Client: The target is an MmcQ/YjbR family DNA-binding protein. Its site consists mostly of loops and strands, with aromatic and charged side chains.

Target sequence: MKRESLFRYAREHYNSEPEYLWRNLPDYAVLRHHNGDKWFGLVMNVSGTKLGLKTEDKVDILEVKVRPEHIGSLRQKDGILPAYHMNKEHWVSVILSGLLSADEIHELLADSHELTC

Starting minibinder: MEELKKLIEKVKKNPDKYADELFDYIKEEINALGGKEEKIKKLNQFKKVLQEYKAKEDKDSMASMLLAAYVDFANDLIAELQQ

Consultant: All structures and binding outcomes here are computed, with no experiment behind them. Each design builds on the running best, and only improvements carry forward.

Client: Binder Leu66, in helix 4, rests against target His85. Suppose Leu66→Val were present. Would the binder be poorer?

Consultant: Yes, predictions make it poorer. Valine has no lasting contact, probably because it is too short to reach His85.

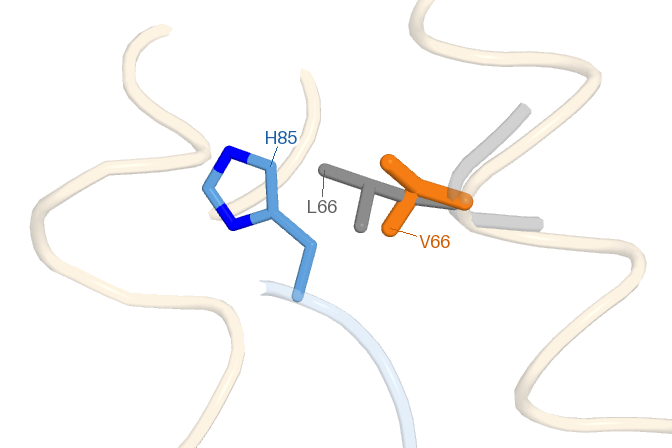
Leu66→Val beside target His85, with the old side chain gray, the new one orange and the target blue. In every panel, a dashed line is a polar contact in that particular model; the discussion ignores those that don't recur across predictions.

Client: In helix 4, Phe73 lies against target Asn87 and His90, and binder Glu80 hydrogen-bonds to that histidine. How do Phe73→Val and Glu80→Asp look?

Consultant: Poor; modelled binding deteriorates. Val73 keeps only His90, Asp80 loses its bond, and the pose shifts. Shorter reach at either position could be responsible.

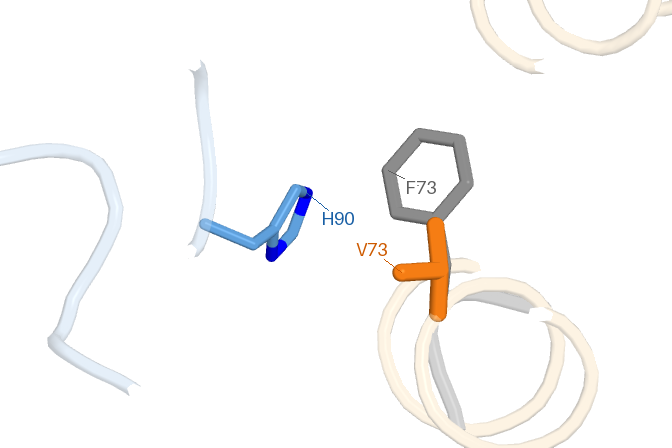
Phe73→Val near target His90, with the old binder overlaid on the new pose.

Client: The binder's loop residue Asp60 salt-bridges target Arg23 and has a backbone hydrogen bond with Asn24. Asp76, in helix 4, contacts target Lys65 and His90. Do Asp60→Ile and Asp76→Lys compromise binding?

Consultant: No, predicted binding about matches the running best, which stays. Ile60 grazes target Met86 and Lys76 has no stable partner. The pose is different, so this says little about the original contacts.

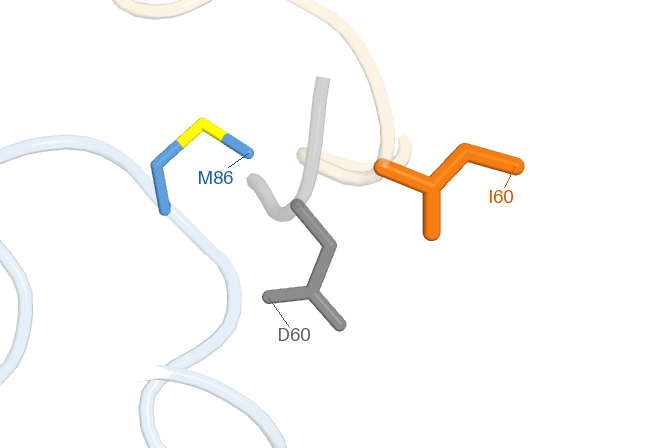
Asp60→Ile near target Met86, with the old binder overlaid on the new pose.

Client: Phe23, in helix 2, covers target Met86 and Asn87, while binder Phe73 meets target Asn87 and His90. What's the effect of Phe23→Met with Phe73→Met?

Consultant: Negative, by prediction. Met23 keeps both partners, but Met73 loses His90. Flexible chains may fit this loop less snugly than flat rings.

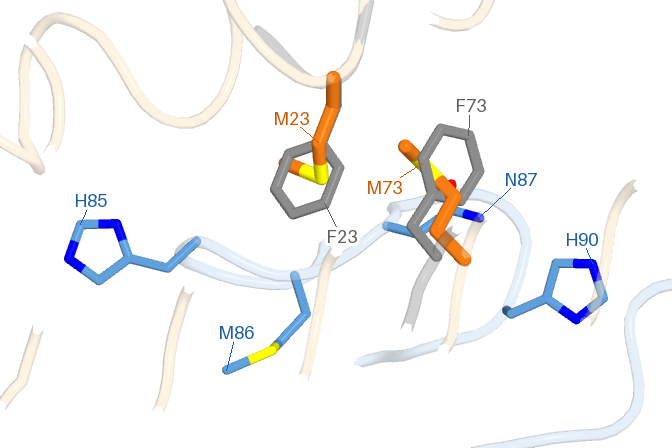
Phe23→Met and Phe73→Met with target His85, Met86, Asn87 and His90.

Client: Would Asp60→Thr and Phe73→Arg, facing target Arg23 and Asn87 respectively, make a weaker binder?

Consultant: Yes, far weaker in the model. Thr60 trades the salt bridge for a hydrogen bond. Arg73 keeps Asn87, salt-bridges target Glu89 and hydrogen-bonds to His90. These polar links may not repay the cost of partly burying a charge, though neither swap is isolated.

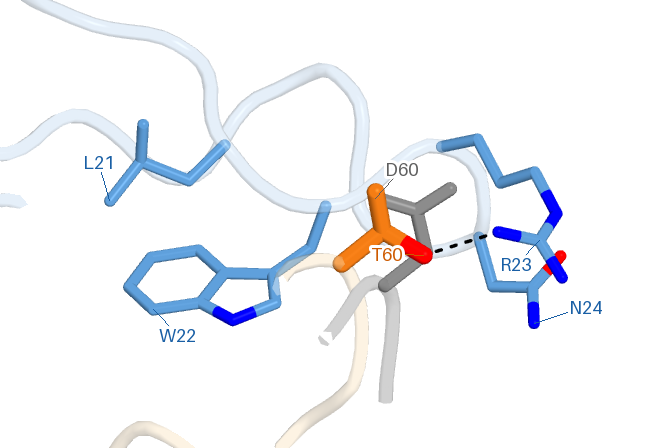
Asp60→Thr with target Leu21, Trp22, Arg23 and Asn24.

Client: Ser64, in helix 4, only brushes target Trp22. Suppose Ser64→Glu came with Phe73→Tyr, at target Asn87 and His90. Would binding suffer?

Consultant: No, it is predicted to improve, making this the running best. Glu64 hydrogen-bonds to Trp22, and Tyr73 keeps both ring contacts. The new bond or the added hydroxyl could be helping.

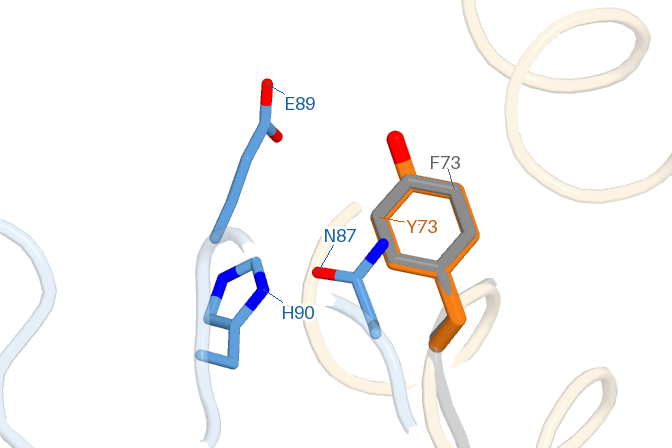
Phe73→Tyr with target Asn87, Glu89 and His90.

Client: Met62, in helix 4, touches target Leu25 and His85, and binder Glu64 has that new bond. How do Met62→Glu and Glu64→Asn look?

Consultant: Promising: computed binding improves, and both swaps carry forward. Glu62 retains the packing and adds a hydrogen bond to His85, while Asn64 just skims target Trp22. Glutamate may suit this spot by pairing a nonpolar stem with a polar tip.

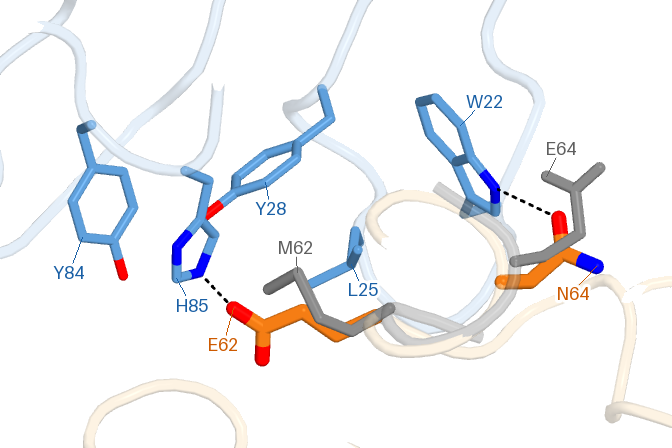
Met62→Glu and Glu64→Asn with target Trp22, Leu25, Tyr28, Tyr84 and His85.

Client: Asp16, in helix 2, salt-bridges target Lys50 and hydrogen-bonds to Tyr84; binder Asp60 still holds target Arg23. Do Asp16→Asn and Asp60→Thr compromise binding?

Consultant: Yes, the prediction is worse. Asn16 bonds to target Tyr84 and His85, and Thr60 contacts target Trp22 and Arg23. Both salt bridges disappear, which may contribute.

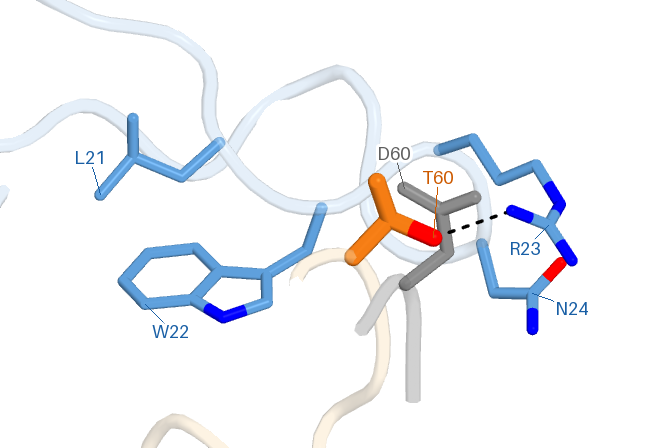
Asp60→Thr beside target Leu21 through Asn24.

Client: Gln51, in helix 3, has no regular target contact. What's the effect of Gln51→Lys?

Consultant: Neutral, as modelled, so the running best stands. Lysine finds no partner either, which probably explains it.

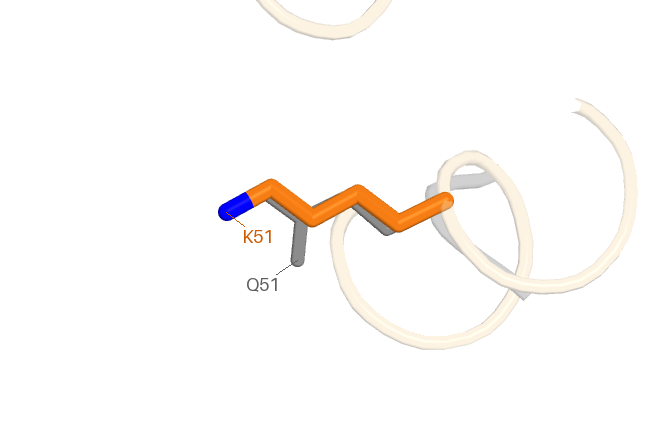
Gln51→Lys, with no target residue near enough to draw.

Client: Leu43, also in helix 3, is off the interface. Would Leu43→Ala with Asp60→Ser, at target Arg23 and Asn24, weaken binding?

Consultant: Yes, weaker binding is expected. Ser60 still touches Arg23 but loses the polar links, including the backbone bond with Asn24. Alanine might also loosen the binder's own packing.

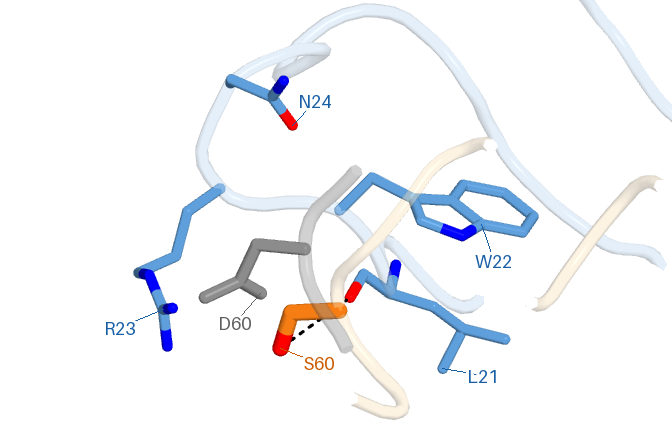
Asp60→Ser beside target Leu21 through Asn24.

Client: Asp20, in helix 2, salt-bridges target Lys88, and Ala69, in helix 4, sits against target Met86. Suppose Asp20→Tyr and Ala69→Gly were present. Would the design be poorer?

Consultant: Yes, much poorer by prediction. Tyr20 leans on Lys88 without pairing its charge, and Gly69 loses Met86. Either loss could matter, and glycine also tends to destabilize helices.

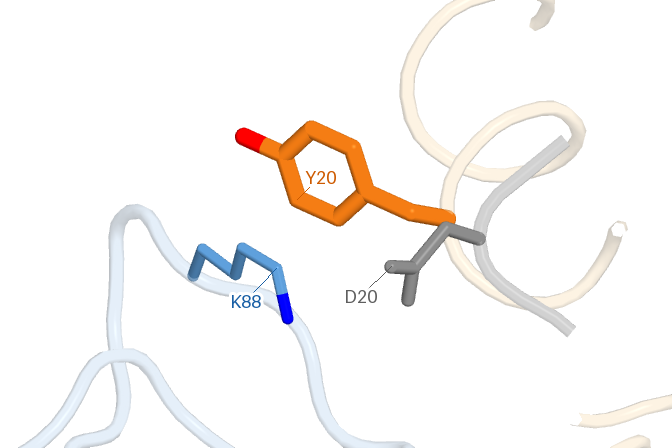
Asp20→Tyr beside target Lys88.

Client: Ala19, in helix 2, grazes target His85, and Asp58, in the binder's loop, grazes target Asn24. How do Ala19→Glu and Asp58→Leu look?

Consultant: Poor; predicted binding declines. Glu19 hydrogen-bonds to His85 and salt-bridges target Lys88, but Leu58 has no steady partner and binder Glu62 leaves target Leu25. The contacts don't clearly explain the decline.

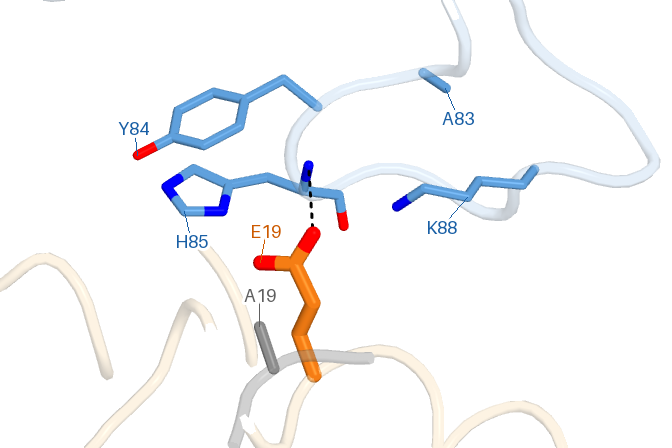
Ala19→Glu with target Ala83, Tyr84, His85 and Lys88.

Client: Tyr25, in helix 2, has no lasting target contact, whereas binder Asp60 engages target Arg23 and Asn24. Do Tyr25→His and Asp60→Gly compromise binding?

Consultant: No, they're a predicted improvement and join the running best. Gly60 bonds to Asn24 through its backbone, and binder Asp58 takes over the Arg23 salt bridge. Glycine's flexibility may allow this arrangement, though His25 could contribute.

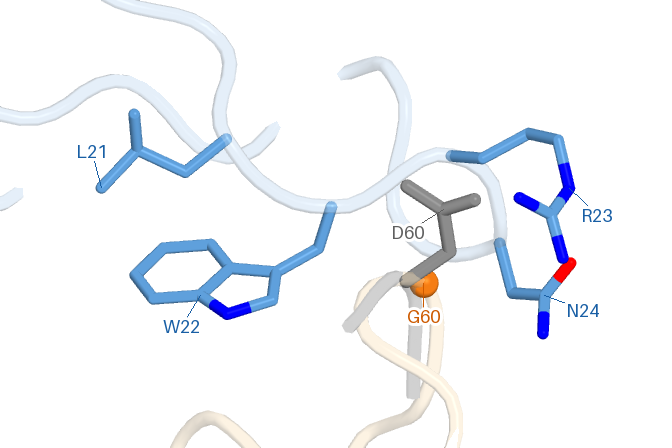
Asp60→Gly beside target Leu21 through Asn24.

Client: Glu57, in the same binder loop, lacks a steady target partner. What's the effect of Glu57→Val?

Consultant: Positive, as computed, so it carries forward. Valine has no stable contact either, leaving the gain unexplained by the interface.

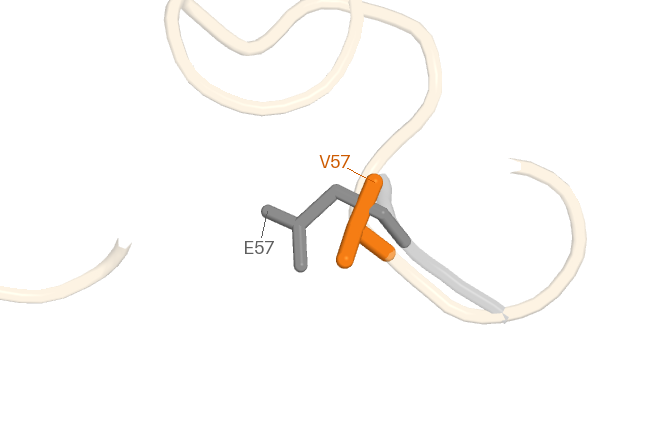
Glu57→Val, with no target residue near enough to draw.

Client: Binder Phe23 now covers target His85, Met86 and Asn87, and binder Tyr73 meets target Asn87 and His90. Would Phe23→Arg and Tyr73→Ser make a weaker binder?

Consultant: Yes, far weaker in the prediction. Both keep only Asn87, and the new arginine sits near positively charged target Lys88. Lost ring packing and repulsion are likely causes.

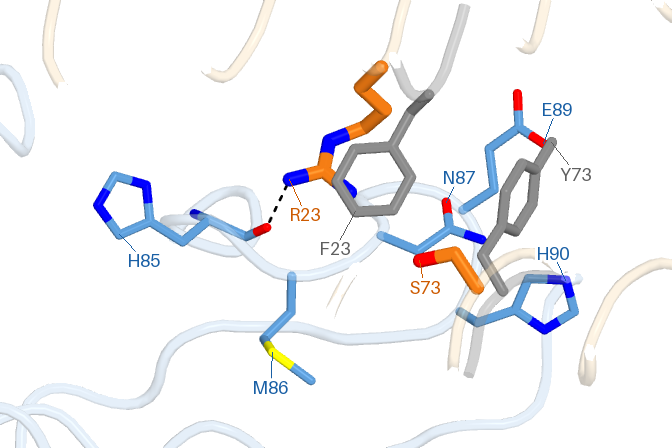
Phe23→Arg and Tyr73→Ser with target His85, Met86, Asn87, Glu89 and His90.

Client: Binder Ala19 brushes target His85, and binder Asn64 now rests on target Trp22 and hydrogen-bonds to it. Suppose Ala19→Leu and Asn64→Ser were present. Would binding be poorer?

Consultant: Yes, modelled binding falls sharply. Leu19 presses against His85, Ser64 hardly reaches Trp22, and binder Asp16 loses its bond to target Tyr84. Crowding by leucine or serine's short reach may be responsible.

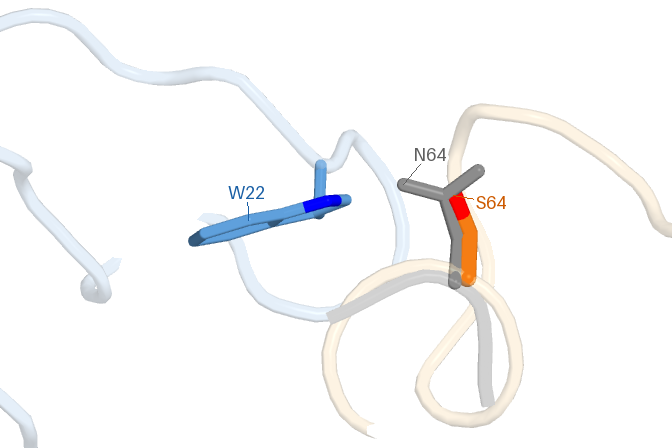
Asn64→Ser beside target Trp22.

Client: The binder's loop residue Lys59 skims target Leu21 and Trp22. How does Lys59→Tyr look with Phe23→Gln, replacing the ring over target His85 through Asn87?

Consultant: Very poor; predicted binding deteriorates greatly. Tyr59 remains marginal. Gln23 keeps Asn87 and hydrogen-bonds to the backbone of target His85 and Lys88, but these bonds probably cannot replace the ring's packing.

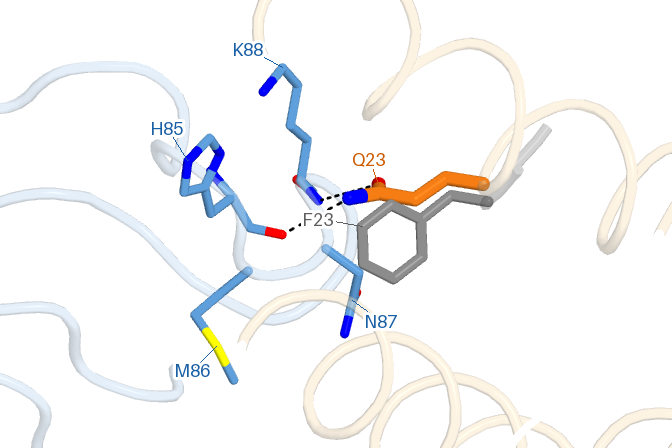
Phe23→Gln with target His85, Met86, Asn87 and Lys88.

Client: Which design is best overall?

Consultant: The one carrying Tyr25→His, Glu57→Val, Asp60→Gly, Met62→Glu, Ser64→Asn and Phe73→Tyr, which is predicted to bind far better than the start.

Its sequence: MEELKKLIEKVKKNPDKYADELFDHIKEEINALGGKEEKIKKLNQFKKVLQEYKAKVDKGSEANMLLAAYVDYANDLIAELQQ

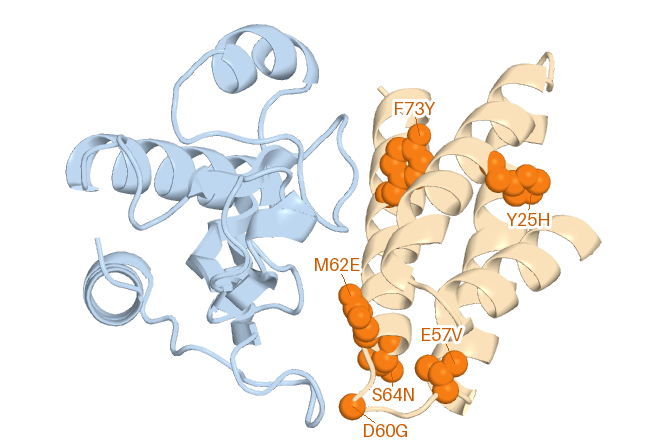
The final complex, with the target pale blue, the binder pale orange and the changed side chains as orange spheres.

Client: So what does this target want from a binder?

Consultant: The predictions favor aromatic rings at binder positions 23 and 73, against the target loop from His85 to His90. Around target His85 and Met86, they favor the binder's nonpolar Met65, Leu66 and Ala69, hydrogen-bonding Glu62 and small Ala19. Binder Asn64 suits target Trp22, and flexible Gly60 suits target Asn24.

The favored design also pairs charges: binder Asp16 with target Lys50, Asp20 with target Lys88, Asp58 with target Arg23, Asp72 and Asp76 with target Lys65, and Lys27 with target Glu89.

In the binder, the predictions argue against losing either ring, shortening Leu66, enlarging Ala19, or placing glycine at 69 or serine or threonine at 60. Most swaps come in pairs, so these preferences are largely inferred, and extra polar contacts alone do not guarantee better predicted binding.